Biochemist: A tryptophan sits among leucines and phenylalanines on the helical surface of our target, a Suppressor of forked domain-containing protein from Mesangiospermae, a major group of flowering plants. We start with a minibinder whose second helix lies across that patch.

The target sequence is: VNLIFSESHTLEFEELWMYYIKLLQKNLNQLSLSRVWPSILKGVQTYPYNPKSYASMLTLSCLYSVPNNLRLTLDKCSQRDPSIVALLFALSFEWSKAGSYNRIHSLFERALADDKLQKSVLLWRCYLAYEAEIACNTSAARRVFFRAIHACPWSKRLWLDGFQKLSSVLTMKELSDLQEVMHGKELFIRTDIYEILLQDEDDI

The starting binder is: RRRFSDLDGREEEFFYFAEALAFFLLSFAPSLSPESILDLVVREFSDTTGVSISDDEYRRLKDYVKFFRRRRR

Folding the sequences together gives this model.
Amino acid sequence: VNLIFSESHTLEFEELWMYYIKLLQKNLNQLSLSRVWPSILKGVQTYPYNPKSYASMLTLSCLYSVPNNLRLTLDKCSQRDPSIVALLFALSFEWSKAGSYNRIHSLFERALADDKLQKSVLLWRCYLAYEAEIACNTSAARRVFFRAIHACPWSKRLWLDGFQKLSSVLTMKELSDLQEVMHGKELFIRTDIYEILLQDEDDI
Amino acid sequence: RRRFSDLDGREEEFFYFAEALAFFLLSFAPSLSPESILDLVVREFSDTTGVSISDDEYRRLKDYVKFFRRRRR
């Protein structure tokens, strides 16, 4: 589908294009950024799933302190039917530049809406960690957790992350209800969730 | 459960996903060792595709992580 490129874009041509971009980067002292950037942009448009062009854009943005050029380019790559690679690099950029909550939130939501990523345990764990620990938005973190366990009910890591990161905002009834859901989905957790929470309270 | 194995013909594009995830984790969790990043990505790749990563693919991913770890310093 969208992962399949035209016949004119064989793997050999893709590798040559990436080598050309690498050469442009090495010769920046002889070339202006304004000449190099359009070539890299063409690379991401022609091979939207190849991460090397995006990584080159991030490197150049740091070298020349042009984060606005990078943001504009990633926004363009993300607007219409973006590749999952484009979304992940946009997320990396906004994360590394302490981007606004709305931008990071939107990127996570768009990435997890993609059919290929909606079952990604790792991405859900990152999103939950972002909302709970970085944005400190407990209501959003709670909603993300319940969505994550619905999307990936097999993942013990997600359940444990949620209980650990949300222990202060979940009621005893909610914890009991979640434990019952875990049993119904044949999840096994070695440590009783209630015992973990009681240990934390005793330590405080 | 959805798998990337449902995609026609371009297993390299699944590997591009693994590279993008690794790069993201270098940003998201800079305190993680390169080995920990690799373990997380390899597990996600296996869980998502239903296929074990080959030794050659693992070496490519390892080189990718080491290259960008150096660039971030």

Structural biologist: That tryptophan is the target's Trp95. The structures and outcomes here are all computational predictions, not measurements, and only experiments could confirm them.

Biochemist: The first step gives the binder proline in place of Phe4, asparagine in place of Leu7 and arginine in place of Glu13. What happens?

Structural biologist: The modelled interface deteriorates. Phe4 and Leu7, in the first helix, rest on the target's Lys116, and Glu13, in the second, on its Tyr49. No replacement holds a lasting contact, so the starting binder remains the parent sequence.

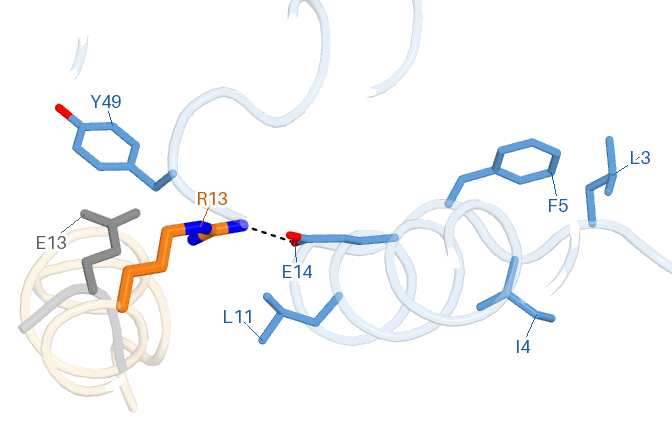
Arginine in place of Glu13 near the target's Glu14 and Tyr49, with the old side chain gray, the new one orange and target residues blue. Throughout, dashed lines are the polar contacts of just the one model drawn; the text counts only contacts that most of the models share.

Biochemist: What about histidine in place of Arg2 and phenylalanine in place of Ala20?

Structural biologist: The calculation strongly disfavors them and cannot place the binder reliably. Arg2 has no stable partner, but Ala20, in the second helix, fits against the target's Val85, Leu88 and Phe89. A ring probably needs more room than that spot offers.

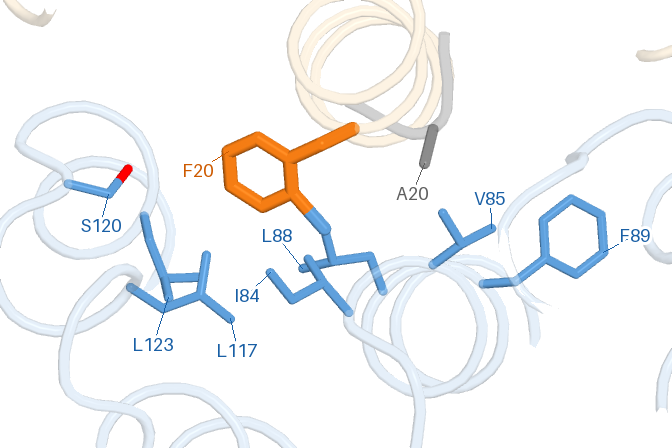
Phenylalanine in place of Ala20, with the target's Val85, Leu88 and Phe89.

Biochemist: And phenylalanine in place of Tyr16, with tyrosine in place of Phe68?

Structural biologist: That is predicted to weaken binding, with the pose left uncertain. Tyr16 hydrogen-bonds to the target's Glu14 and Asn50, and phenylalanine lacks the hydroxyl for such bonds. Phe68, in the fourth helix, touches the target's Ala55, so that mutation may contribute too.

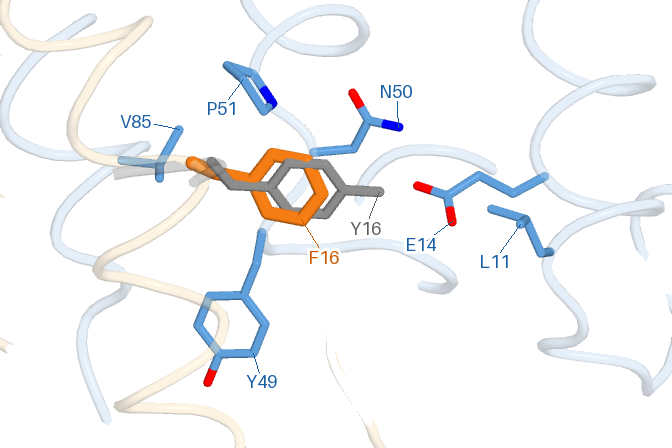
Phenylalanine in place of Tyr16, with the target's Glu14, Tyr49, Asn50 and Pro51.

Biochemist: How does isoleucine in place of Phe24 fare alongside histidine in place of Arg43?

Structural biologist: The pair is predicted to destabilize the complex severely, and no dependable arrangement emerges. Phe24 nestles among the target's Leu91, Ser92, Phe108 and Cys126, a pocket that isoleucine, branched close to the backbone, may fit poorly. Any relief from removing Arg43, near the target's like-charged Arg157, fails to compensate.

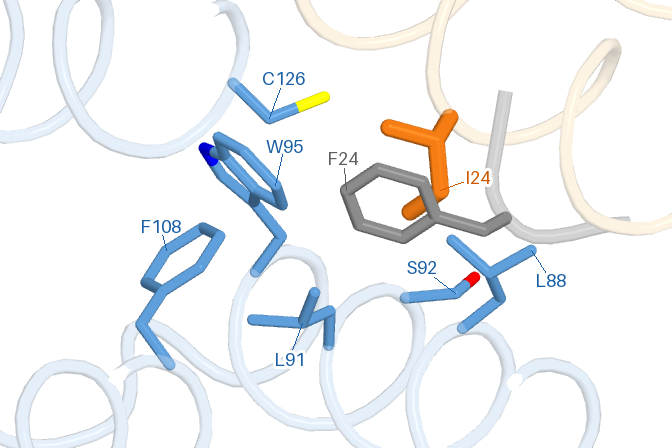
Isoleucine in place of Phe24, with the target's Leu91, Ser92, Phe108 and Cys126.

Biochemist: Next, valine in place of Leu21 and asparagine in place of Tyr64?

Structural biologist: These are disfavored by the calculation, and the binder's position becomes doubtful. Leu21 leans on the target's Leu122, which the shorter valine may struggle to reach. Tyr64 only grazes the target's Pro51 and Phe89.

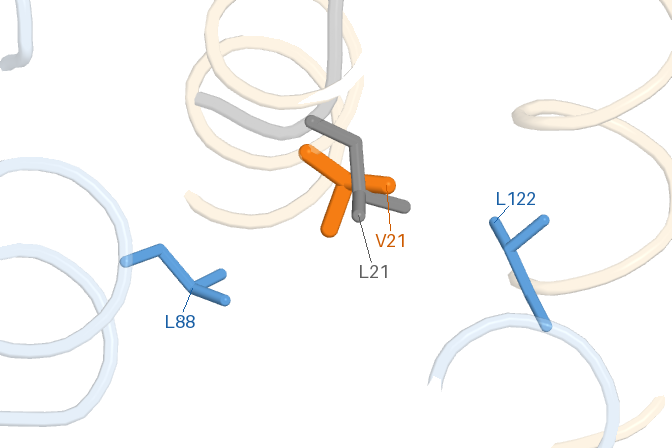
Valine in place of Leu21, with the target's Leu88 and Leu122.

Biochemist: Suppose we have asparagine in place of Phe17, tyrosine in place of Phe24 and histidine in place of Phe28?

Structural biologist: The modelled interface deteriorates sharply, with no trustworthy pose. Phe17 covers the target's Ile84, Leu88 and Leu117, Phe24 occupies its pocket, and Phe28 meets the target's Trp95 and Cys126. Each mutation brings polar atoms to a largely nonpolar surface, where they may shed water without finding partners.

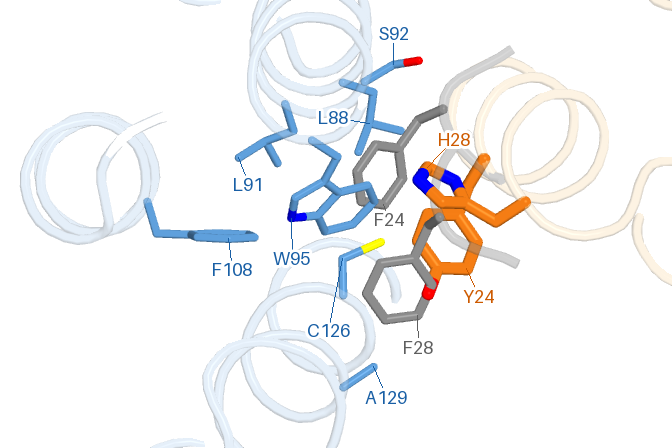
Tyrosine in place of Phe24 and histidine in place of Phe28, with the target's Leu91, Trp95, Phe108 and Cys126.

Biochemist: What of tyrosine in place of Arg2, histidine in place of Phe28 and serine in place of Glu44?

Structural biologist: Binding is predicted to weaken, and the docking is unresolved. Besides altering the contact with the target's Trp95, this removes a carboxylate from the third helix. Glu44 hydrogen-bonds to the target's Ser120 and the backbone of its Leu122, and serine is probably a poor substitute.

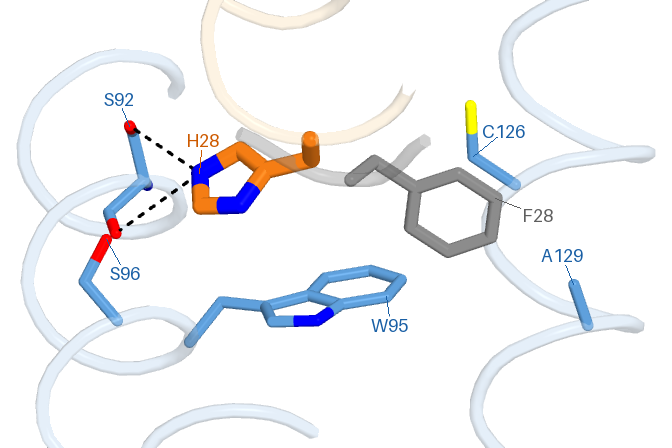
Histidine in place of Phe28, with the target's Trp95 and Cys126.

Biochemist: And tyrosine in place of Glu13, with histidine in place of Tyr16?

Structural biologist: The calculation disfavors that and gives no clear placement. Both original residues touch the target's Tyr49. Histidine can form hydrogen bonds, but may be too short to reproduce those Tyr16 makes with the target's Glu14 and Asn50.

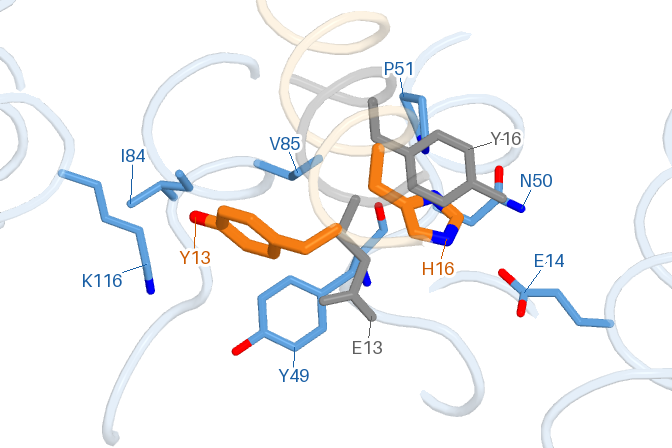
Histidine in place of Tyr16 and tyrosine in place of Glu13, with the target's Glu14, Tyr49 and Asn50.

Biochemist: Then histidine in place of Arg10, phenylalanine in place of Ala20 and tyrosine in place of Phe24?

Structural biologist: They are predicted to weaken binding greatly, leaving no credible pose. Arg10 has no regular target contact, so I suspect the extra bulk against the target's Leu88 and Phe89, the hydroxyl near its Phe108, or both. The parent sequence is still the starting one.

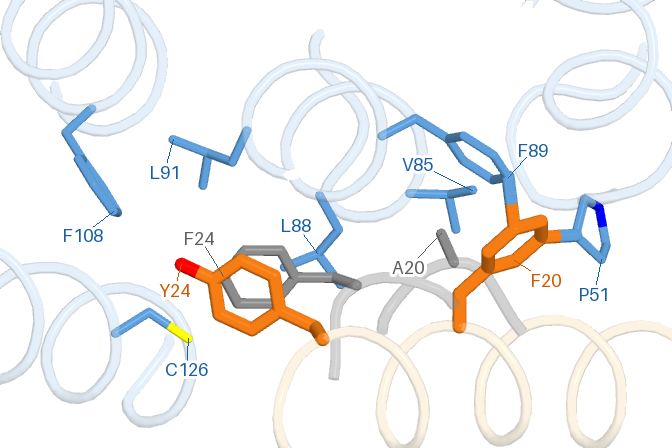
Tyrosine in place of Phe24 and phenylalanine in place of Ala20, with the target's Leu88, Phe89 and Phe108.

Biochemist: What follows from arginine in place of Gly9 and glutamate in place of Phe68?

Structural biologist: The modelled interface improves, and both mutations enter the parent sequence. Position 9, in a loop, stays clear of the target, while position 68 gives up its contact with the target's Ala55. The binder shifts, but these contacts don't explain the gain.

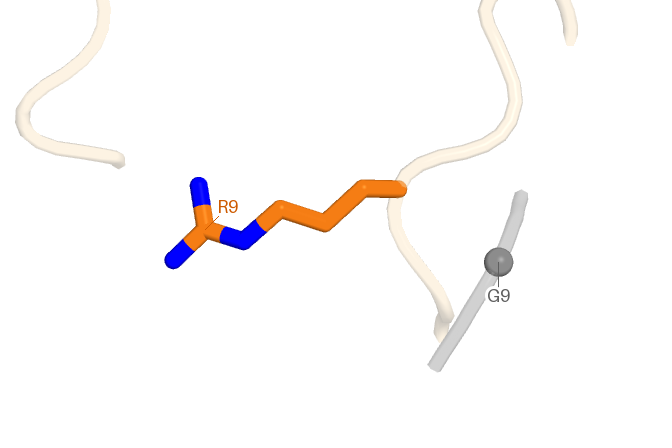
Arginine in place of Gly9, with the old binder laid onto the new pose and no target residue close enough to draw.

Biochemist: Now methionine in place of Leu21 and valine in place of Ser27?

Structural biologist: This step is predicted to strengthen binding, so both are kept. In the parent's current pose, Leu21 rests on the target's Leu88; flexible methionine reaches Leu122 and Leu123 as well. Val27 retains serine's backbone hydrogen bond to the target's Trp95 and adds packing against Trp95 and Ser96. The binder moves again, bringing its Ala20 onto the target's Phe89 and its Leu32 onto the target's Ile204. Broader nonpolar contact plausibly accounts for the gain.

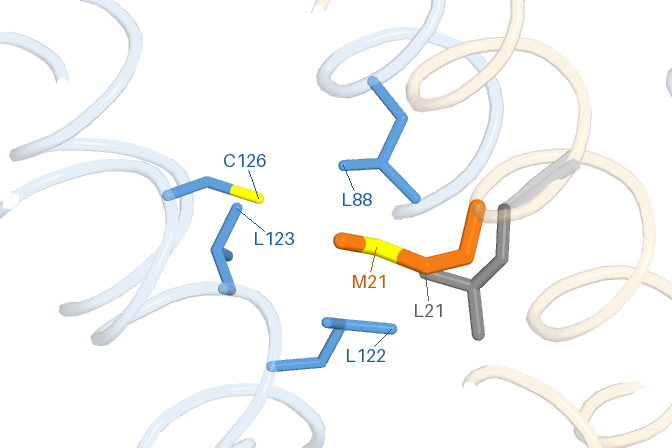
Methionine in place of Leu21, with the target's Leu88, Leu122 and Leu123.

Biochemist: How about arginine in place of Glu13, serine in place of Ala20 and methionine in place of Glu44?

Structural biologist: The calculation disfavors them heavily and finds no convincing pose, so they are dropped. Glu13 by now forms a salt bridge with the target's Lys116, which arginine would repel. Serine puts a hydroxyl into Ala20's nonpolar niche, and methionine cannot match Glu44's hydrogen bonds to the target's Ser120 and the backbone of Val121 and Leu122. Any of these could be costly.

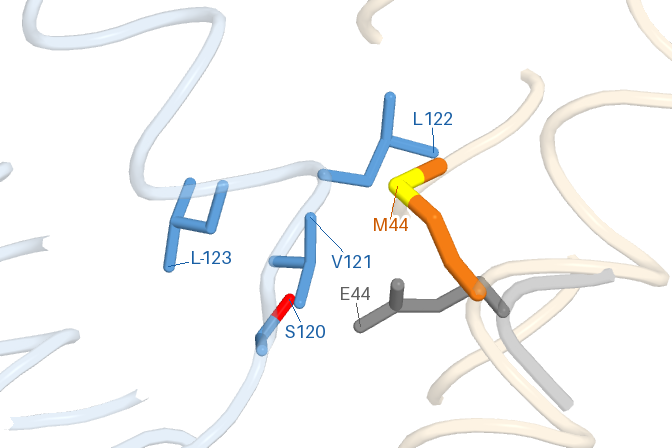
Methionine in place of Glu44, laid onto the earlier design's pose, with the target's Ser120, Val121 and Leu122.

Biochemist: And isoleucine in place of Phe4, glutamine in place of Leu25 and aspartate in place of Glu68?

Structural biologist: A large destabilization of the complex is predicted, with the binder's placement uncertain, and the parent sequence stands. Phe4 no longer holds the target, and Glu68 just brushes its Ala55. My main suspect is polar glutamine disrupting Leu25's hydrophobic contact with the target's Leu122.

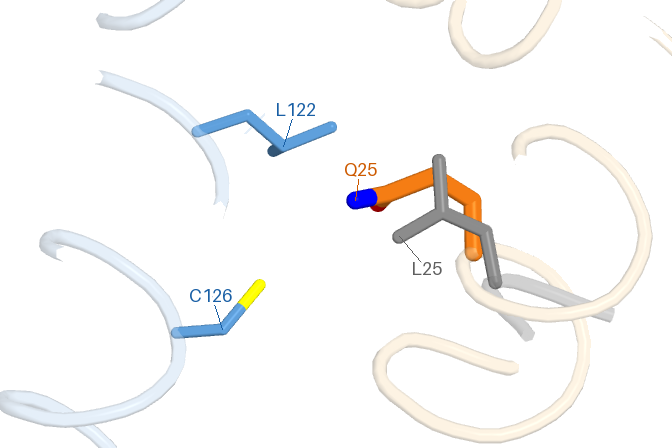
Glutamine in place of Leu25, with the target's Leu122 and Cys126.

Biochemist: What about valine in place of Phe28 and aspartate in place of Glu44?

Structural biologist: Both carry forward, as the pair is favored by the calculation. Val28 keeps the target's Trp95 but loses Cys126 and Tyr130, while the shorter Asp44 preserves glutamate's hydrogen bonds. The binder's Phe24 now reaches Trp95 too, although Phe17 leaves the target's Leu88 and Ala20 its Phe89. With so much contact lost, the reason for the gain is unclear.

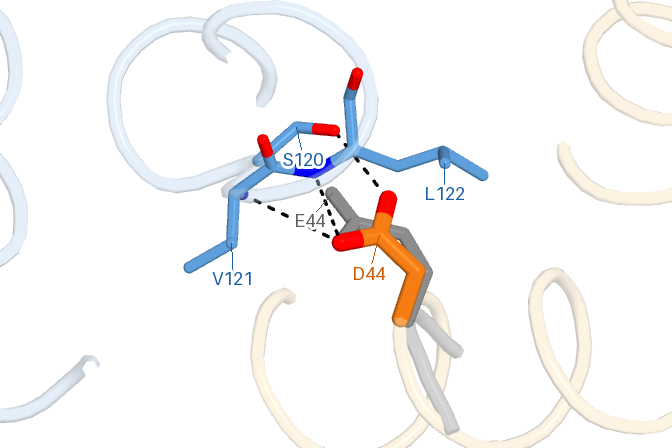
Aspartate in place of Glu44, with the target's Ser120, Val121 and Leu122.

Biochemist: Next, glutamine in place of Leu7, threonine in place of Ser31 and alanine in place of Arg60?

Structural biologist: Predicted binding is essentially unchanged, and the parent sequence is retained. None of these positions engages the target steadily, before or after. Contacts appear elsewhere, including the binder's Phe17 on the target's Leu88, without evident benefit.

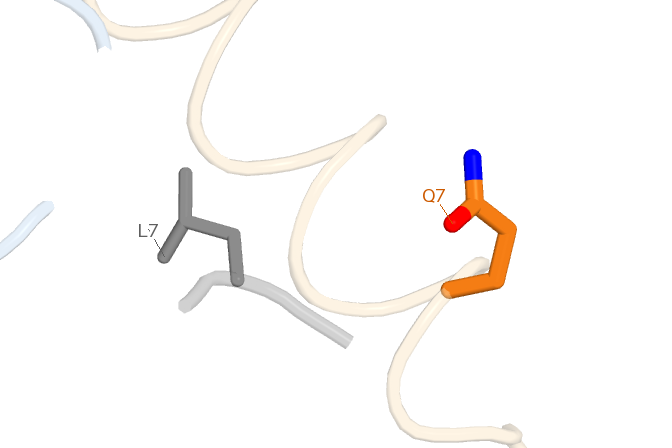
Glutamine in place of Leu7, with the old binder laid onto the new pose and no target residue near enough to show.

Biochemist: And serine in place of Arg3, isoleucine in place of Phe17 and tyrosine in place of Phe23?

Structural biologist: Together they are predicted to stabilize the complex, making a new parent sequence. Tyr23 keeps the ring's contacts with the target's Ala55, Leu58, Phe89 and Ser92, and adds hydrogen bonds to the side chain and backbone of its Thr59. Position 17 trades the target's Leu117 for Ile84 and Lys116, while Ser3 forfeits a salt bridge to its Asp81. Elsewhere, the binder's Tyr16 regains a hydrogen bond to the target's Asn50, and Ala20 returns to Phe89. The new hydroxyl is an attractive explanation, but this step doesn't isolate it.

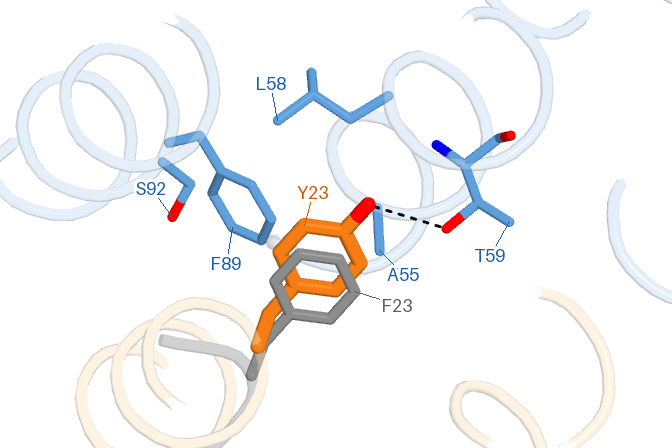
Tyrosine in place of Phe23, with the target's Ala55, Leu58, Thr59, Phe89 and Ser92.

Biochemist: What happens with methionine in place of Phe24 and tyrosine in place of Val41?

Structural biologist: The modelled interface deteriorates badly, so neither is kept. Met24 holds the target's Leu91 and Ser92 and finds Leu123, but loses Trp95, Phe108 and Cys126. Tyr41 presses on the target's Leu122, which valine hardly reaches. The binder shifts, and although its Arg71 gains a hydrogen bond to the target's Thr59, Tyr23 loses one. The bulky tyrosine may be nudging it out of position.

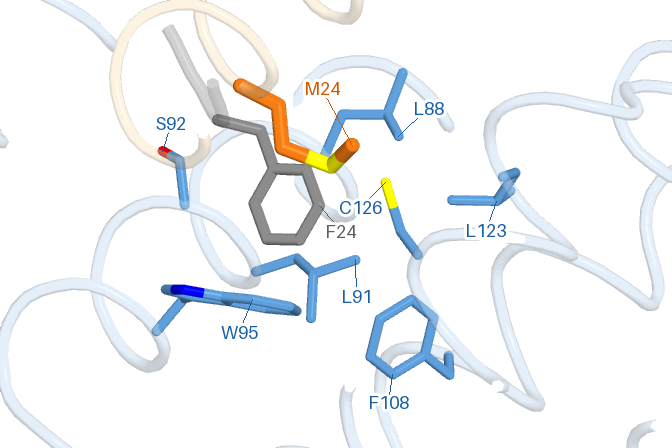
Methionine in place of Phe24, with the target's Leu91, Ser92, Trp95, Phe108 and Leu123.

Biochemist: And leucine in place of Phe24, with phenylalanine in place of Leu40?

Structural biologist: The calculation rates this about level with the parent sequence, which stays. Leu24 touches only the target's Leu91 and Ser92, and Phe40 sits on its Leu122 as leucine does. So a ring at position 24 seems dispensable, at least beside Phe40, and lost pocket contacts alone probably don't explain the methionine result.

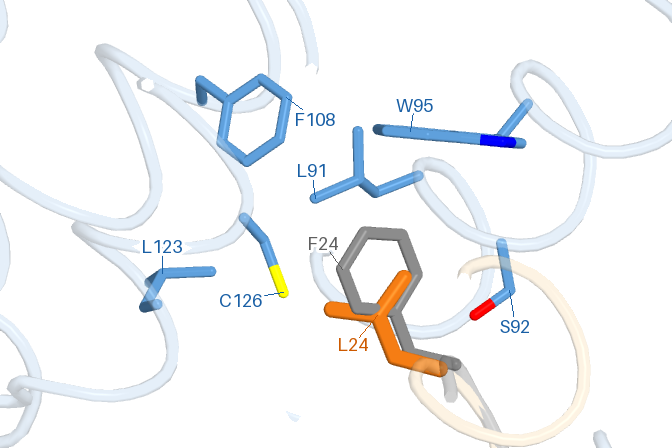
Leucine in place of Phe24, with the target's Leu91, Ser92, Trp95 and Phe108.

Biochemist: Which design comes out best overall?

Structural biologist: The one that gains Tyr23. It is predicted to bind far better than the start, with a confidently modelled interface, and carries Ser3, Arg9, Ile17, Met21, Tyr23, Val27, Val28, Asp44 and Glu68.

Its sequence is: RRSFSDLDRREEEFFYIAEAMAYFLLVVAPSLSPESILDLVVRDFSDTTGVSISDDEYRRLKDYVKFERRRRR

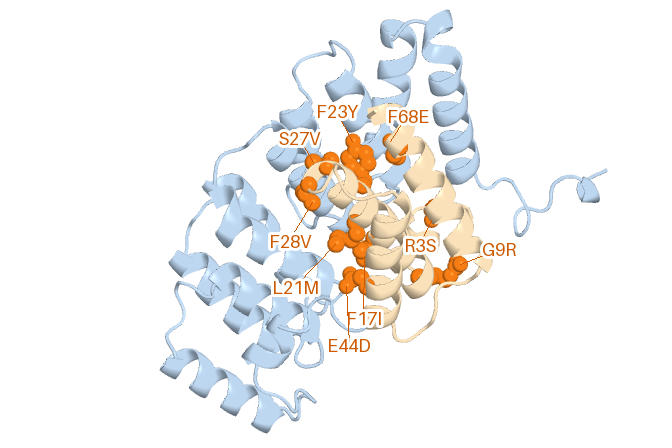
The whole final complex, with the target pale blue, the binder pale orange and side chains that differ from the start as orange spheres.

Biochemist: So what does this target want from a binder?

Structural biologist: The predictions favor a nonpolar face on the second helix. That means small Ala20 against the target's Leu88 and Phe89, Ile17 on its Ile84, Met21 and Leu25 on its Leu122, and valines at 27 and 28 on its Trp95. Phenylalanine at 24 fills the pocket most fully, with leucine tolerated in one combination.

Around that face, they favor polar groups with partners on the target: Glu13 with Lys116, Glu19 with Lys52, Tyr16 with Glu14 and Asn50, Tyr23 and Glu68 with Thr59, Arg71 with Gln25 and Ser56, and a carboxylate at 44 with the Ser120 loop.

They disfavor designs with a ring or hydroxyl at 20, arginine at 13, no tyrosine at 16, no acid at 44, or polar replacements at 17, 24, 25 and 28. Since the mutations all come in groups, each of these preferences remains an inference.